The target is a helix-turn-helix domain-containing protein from Rhodococcus.

Target sequence: MTTTETASPWMTVKQAAAYLGMHPNTVLHHLKDTKQLRGYQPSGKDGVWRIHRNDVDEFIRTPAPRRRRPHTRNLRSTR

Starting minibinder, 77 residues: GPSARELEREVERDARRLRRVSRAGRRFADMYEDPGISPEEKLGMMDHFMRENRDDPEFRRLLRRFRRRFRRLLRAR

Co-folded model of the target and the binder:
Amino acid sequence: MTTTETASPWMTVKQAAAYLGMHPNTVLHHLKDTKQLRGYQPSGKDGVWRIHRNDVDEFIRTPAPRRRRPHTRNLRSTR
Amino acid sequence: GPSARELEREVERDARRLRRVSRAGRRFADMYEDPGISPEEKLGMMDHFMRENRDDPEFRRLLRRFRRRFRRLLRAR
């Protein structure tokens, strides 16, 4: 990624995926389905997503209580 | 009405004021200054900011004025 974060803190899905080390489809899942990553589609439902770096950083810090195998997460101590 | 040059100055002044008024205003100003976000996307982002900040009437009033002037500026170009 040659674009620096100092230019703008607003990312596309592709940029957020690279930053997180995830596939873009996984980022989309968290934007659309789990809602654990905050983001916006300013051009409407099928338009590009705009994601603020602070929200990506918050997502990194927040434990992910849901997994593909749900019984592996017995989150009895979640705040 | 005001010229495109006057509208540009007013929009930039409003952006600086928005940046100082709240955390949402700073996020907005960073978005406005991003050359990779198109003018149409900037307008759509303003709608999101309006909905998310219903409890901040000062921010919403400033952003509504900014949006009105920004639309005029786009038509003047």

All structures and effects on binding described here come from computation, not from experiment.

The first mutant carries G36E, in a binder loop where the Gly36 backbone hydrogen-bonds to the target's Arg50. The mutation is expected to enhance affinity greatly, and this becomes the best design so far. Glu36 loses the hydrogen bond and only grazes Arg50, so the contacts do not explain the gain. A polar residue less flexible than glycine may steady the loop.

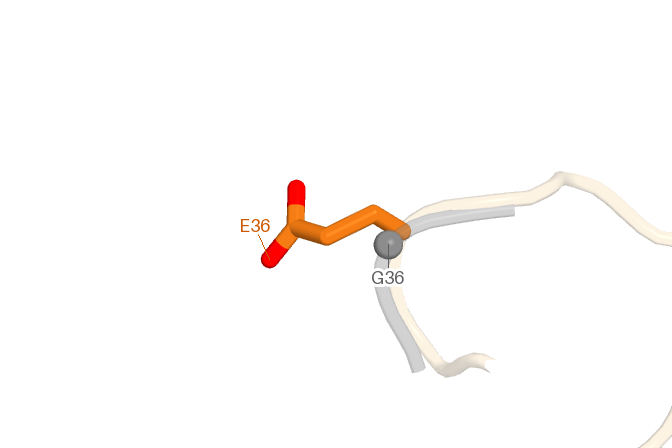
G36E, with the old residue in gray and the new side chain in orange; target residues, blue in the close-ups, are too distant to be drawn here. Dashes in these pictures mark polar contacts in a single prediction; the text follows the consensus of the predictions, so the two can differ.

E36I replaces that glutamate, at the fringe of the target's Arg50, with isoleucine. A large drop in affinity is predicted, and Glu36 stays. The mutant cannot be placed on the target with confidence. Isoleucine is hydrophobic and branches close to the backbone, and either property could disturb the loop.

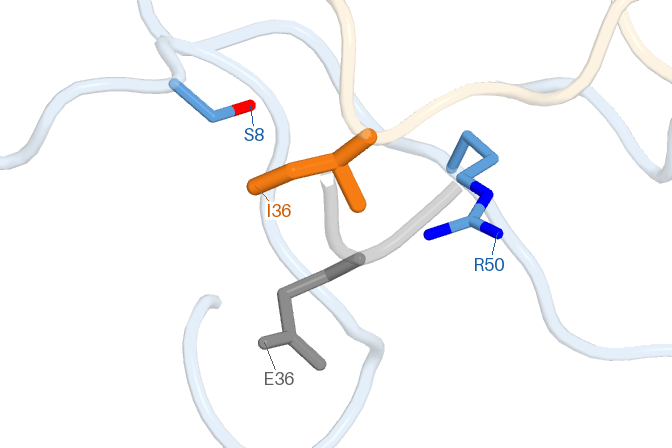
E36I, shown with the target's Ser8 and Arg50.

In the same binder loop, D34F changes an aspartate that hydrogen-bonds to and lies against the target's Ser8. This is expected to reduce affinity sharply and is not kept. No reliable binding arrangement emerges. The phenyl ring cannot supply the hydrogen bond, and it may also be too bulky for the site.

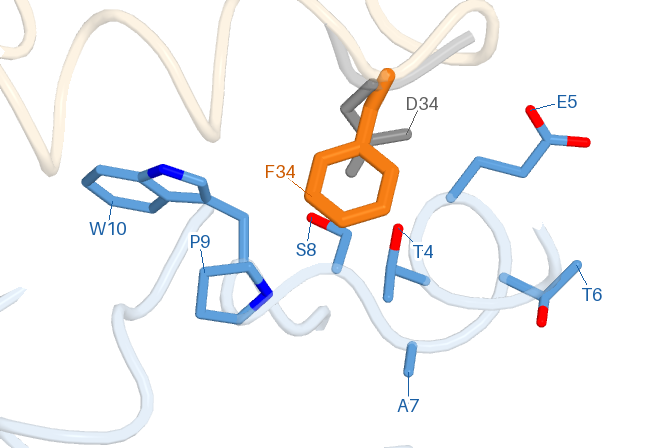
D34F laid onto the earlier design's pose, with the target stretch from Thr4 to Trp10.

E36V puts valine in place of the binder's Glu36, which has only marginal contact with the target's Arg50. Predicted affinity falls steeply, so glutamate is retained. As with isoleucine, the binder's placement is uncertain. The two results suggest that this loop position tolerates hydrophobic, beta-branched side chains poorly.

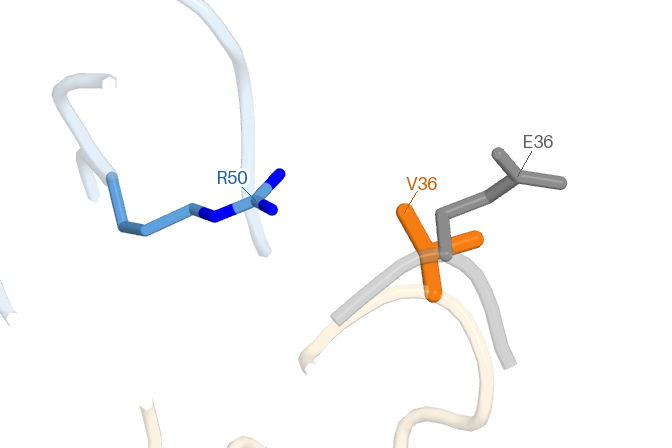
E36V, shown with the target's Arg50.

The next mutant combines R27L and I37Y. Arg27, in the binder's second helix, makes a backbone hydrogen bond to the target's Trp10, rests on its His52 and forms a salt bridge with its Asp55. The binder's loop residue Ile37 lies against the target's Trp10 and Arg50. Together the mutations are expected to reduce affinity greatly, and both are dropped. There is no trustworthy model of the complex. Loss of the salt bridge or crowding by the tyrosine could be responsible, but the effects cannot be separated.

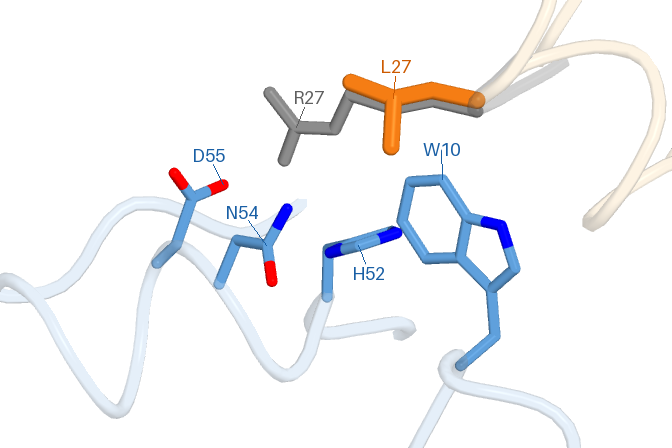
R27L laid onto the earlier design's pose, with the target's Trp10, His52, Asn54 and Asp55.

G44K adds a long, charged side chain to the binder's third helix, where Gly44 just brushes the target's Pro42. Lower affinity is expected, and glycine remains. Lys44 settles against Pro42, and the binder's Met45 gains contact with the target's Arg50. These added contacts do not account for the loss, though extra positive charge in the region of Arg50 might be unfavorable.

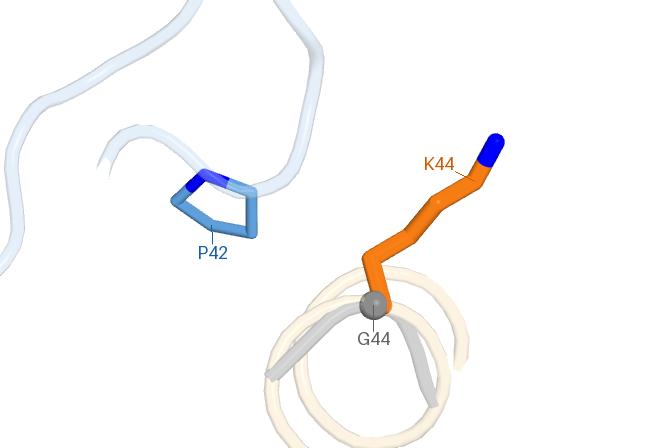
G44K beside the target's Pro42, with the old binder laid onto the new pose.

With D34T, threonine replaces the binder aspartate that touches and hydrogen-bonds to the target's Ser8. Predicted affinity is essentially unchanged, and the best design so far keeps Asp34. Thr34 preserves both interactions, which suggests that a short hydrogen-bonding side chain matters more here than a negative charge.

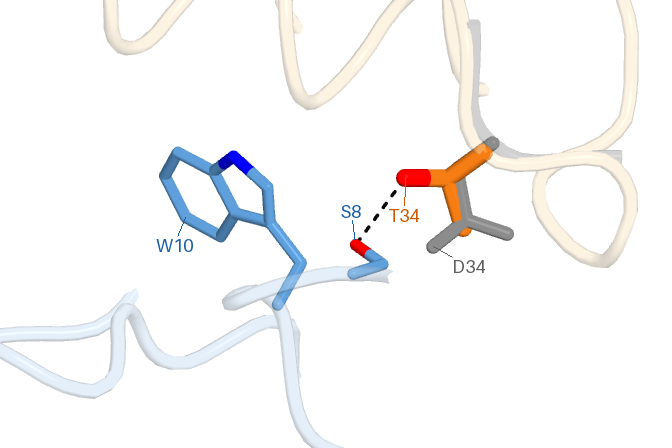
D34T, shown with the target's Ser8 and Trp10.

R23K and H48L are made together. Arg23, in the binder's second helix, has no lasting contact with the target, while His48, in the third, leans on the target's Tyr40. The pair is expected to enhance affinity, and both join G36E in the best design so far. Lys23 likewise stays off the target, whereas Leu48 reaches its Tyr40 and Pro42. Leucine plausibly suits these two largely nonpolar rings, but neither mutation is tested alone, so neither can take the credit.

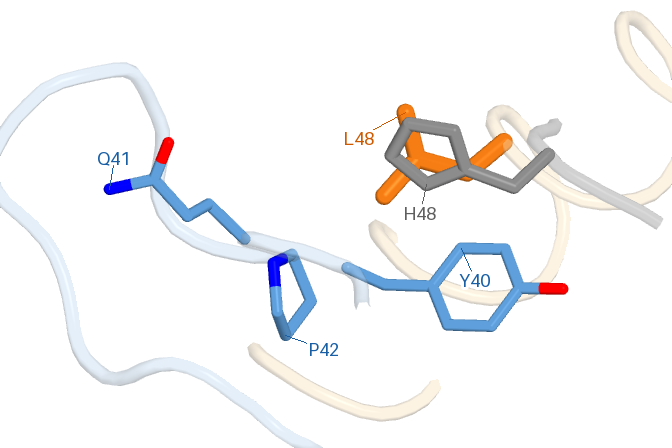
H48L, shown with the target's Tyr40, Gln41 and Pro42.

D34Q puts a longer, neutral side chain where the binder's Asp34 hydrogen-bonds to the target's Ser8. The mutation is expected to reduce affinity and is set aside. Gln34 still touches Ser8 but makes no hydrogen bond, and the binder's Ile37 loses contact with the target's Trp10. Glutamine is probably too long to place its polar group where aspartate and threonine do.

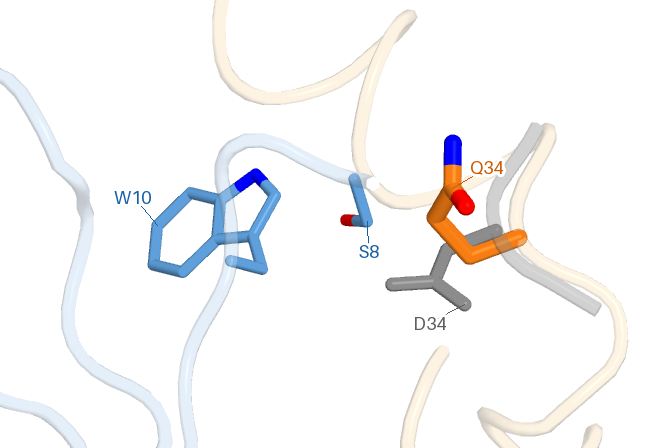
D34Q, shown with the target's Ser8 and Trp10.

E36Q removes the charge from the binder's Glu36, which skims the target's Arg50. No real change in affinity is expected, and Glu36 is carried on. Gln36 makes the same faint contact. The earlier gain at this position therefore seems to come from a polar side chain without beta-branching, more than from attraction to the arginine.

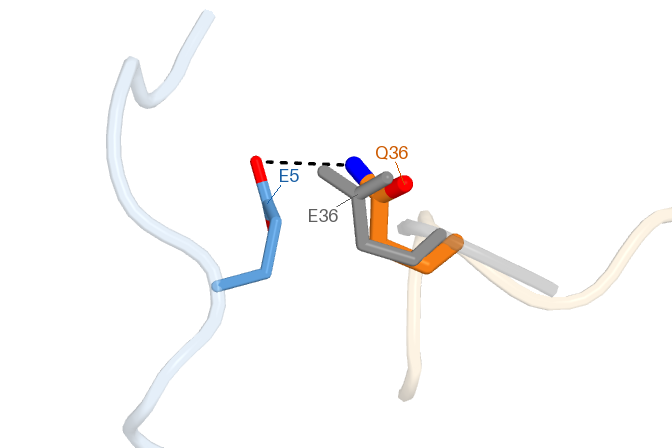
E36Q, shown with the target's Glu5.

Another mutant pairs R27L with M45V. The binder's Arg27 engages the target's Trp10, His52 and Asp55, and also sits near the like charge of its Arg38. Met45, in the binder's third helix, spans the target's Trp10, Tyr40 and Pro42. Affinity is predicted to be much lower, and neither mutation is kept. Leu27 holds the backbone hydrogen bond and the His52 contact but loses the salt bridge, while Val45 reaches only Pro42. Elsewhere, binder Leu48 leaves Pro42 and binder Glu52 loses its salt bridge to Arg38, although binder Asp30 gains a hydrogen bond to His52. Thinner packing and lost charge pairs are likely causes, with each mutation's share unknown.

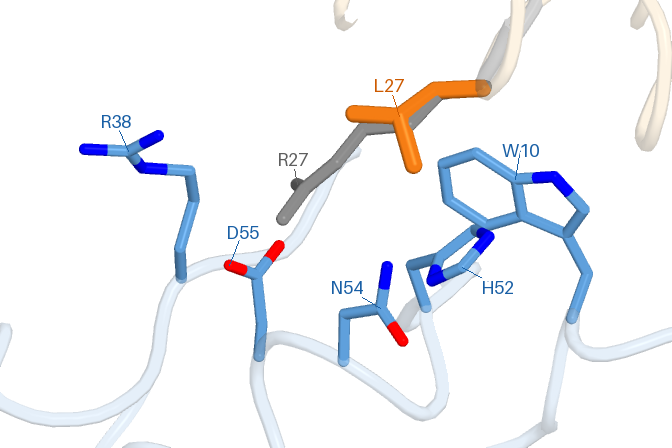
R27L, shown with the target's Trp10, Arg38, His52, Asn54 and Asp55.

I37W enlarges the binder loop residue that sits against the target's Trp10 and Arg50. The expected result is reduced affinity, so Ile37 stays. Trp37 keeps both partners and adds the target's Pro42, so no lost contact explains the decline. Fitting a large ring here may strain the loop, which would also be consistent with the mutant containing I37Y.

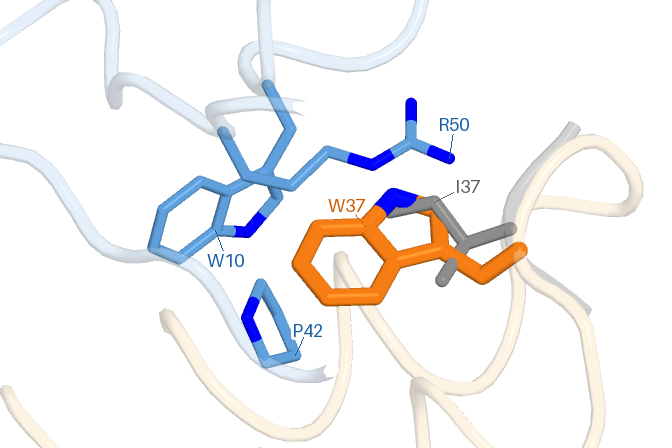
I37W, shown with the target's Trp10, Pro42 and Arg50.

In the binder's second helix, D30F replaces an aspartate resting on the target's Pro9. A large loss of affinity is expected, and the mutation is discarded. Phe30 touches the same proline, leaving the result unexplained by contacts. The position may need a small or polar side chain, perhaps an acidic one to balance the many basic residues on this helix.

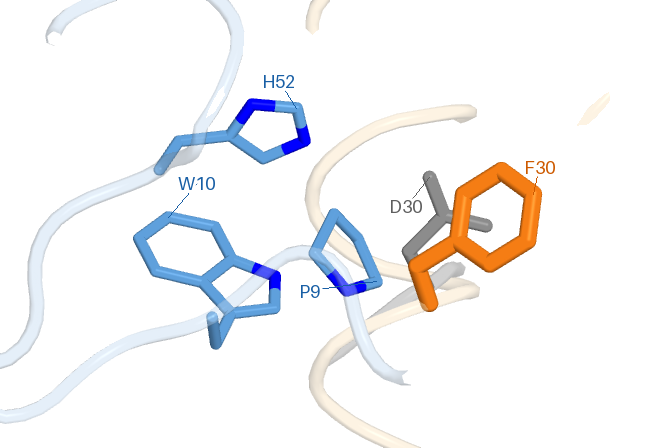
D30F, shown with the target's Pro9, Trp10 and His52.

R27Y exchanges the binder's Arg27 for tyrosine. The arginine has a backbone hydrogen bond to the target's Trp10, contact with its His52 and a salt bridge to its Asp55, but lies close to its positively charged Arg38. This mutation is expected to enhance affinity and enters the best design so far. Tyr27 keeps the backbone bond, fits against the target's Trp10, His52, Asn54 and Asp55, and hydrogen-bonds to that aspartate. The ring probably helps by covering more surface and removing the repulsion while retaining a polar link. Other contacts shift too. Binder Asp30 gains a hydrogen bond to target His52, and binder Met31 reaches target Arg50. The binder's Glu41 and Leu48 both leave the target's Pro42, and Leu48 also comes away from target Tyr40.

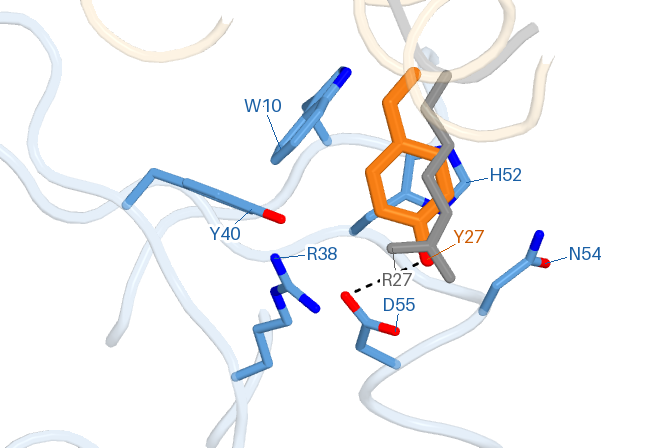
R27Y, shown with the target's Trp10, Arg38, Tyr40, His52, Asn54 and Asp55.

D55R reverses the charge of the binder's own Asp55, a loop residue with no consistent target contact. Affinity is expected to stay about the same, and the mutation is not adopted. Arg55 does not engage the target either. The binder's Leu48 and Glu52 regain contact with the target's Tyr40, Glu52 with a hydrogen bond, but these shifts apparently bring little net benefit.

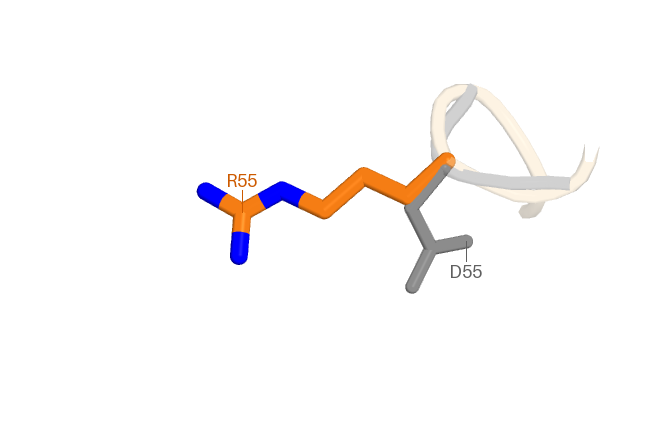
D55R, with the old binder laid onto the new pose and no target residue near enough to draw.

R26S shortens an arginine in the binder's second helix that only just reaches the target's Asn54. The predicted effect on affinity is negligible, and Arg26 is retained. Ser26 has no persistent partner on the target, which suggests that the glancing contact contributes little.

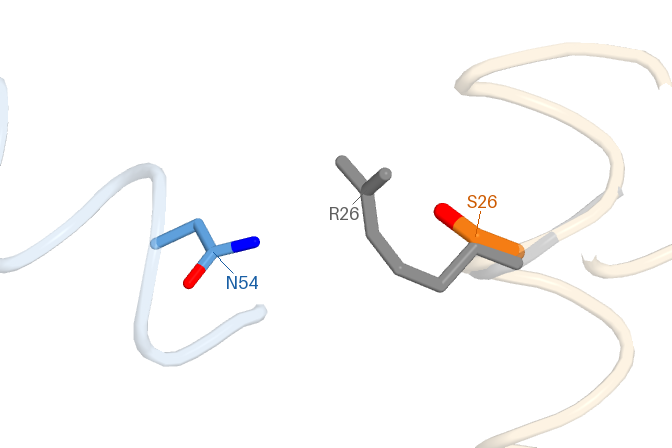
R26S, shown with the target's Asn54.

The best design overall carries R23K, R27Y, G36E and H48L. Its interface is modelled with confidence, and its predicted affinity is far higher than that of the starting design.

Final sequence: GPSARELEREVERDARRLRRVSKAGRYFADMYEDPEISPEEKLGMMDLFMRENRDDPEFRRLLRRFRRRFRRLLRAR

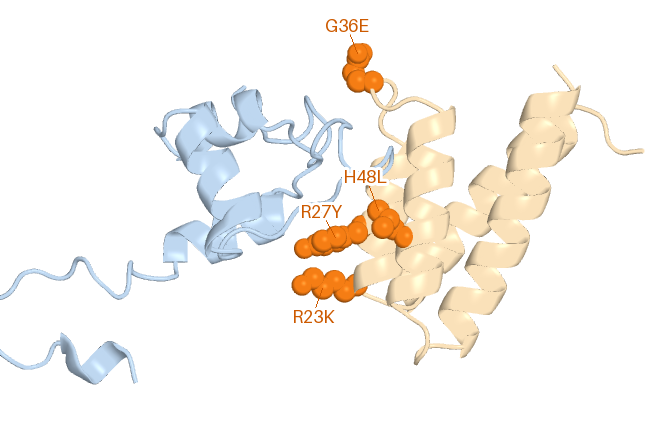
The whole final complex, with the target in pale blue, the binder in pale orange and the side chains that differ from the start as orange spheres.

The predictions favor a binder that covers the target's Trp10, Tyr40 and Pro42 with nonpolar side chains. The binder's Met31 and Ile37 lie against target Trp10 and Arg50, its Met45 spans all three rings, and its Phe49 meets Tyr40. Polar links surround this patch: binder Glu41 and Glu52 form salt bridges with target Arg50 and Arg38 respectively, and binder Asp30 touches target Pro9 and hydrogen-bonds to target His52. The roles of the binder's Met31, Glu41, Phe49 and Glu52 rest on modelled contacts alone.

At binder position 27 the favored residue is tyrosine, which combines broad packing with a hydrogen bond to the target's Asp55. Position 34 does best with a short hydrogen-bonding partner for the target's Ser8, such as aspartate or threonine. Position 36 prefers glutamate or glutamine despite hardly touching the target, and Lys23 and Leu48 are favored as a pair.

On the binder, the predictions argue against beta-branched hydrophobic residues at 36, bulky aromatic rings at 30, 34 and 37, glutamine at 34, lysine at 44, and Leu27 combined with either Tyr37 or Val45. They favor side chains whose size and polarity match each site, since touching more of the target does not by itself raise predicted affinity.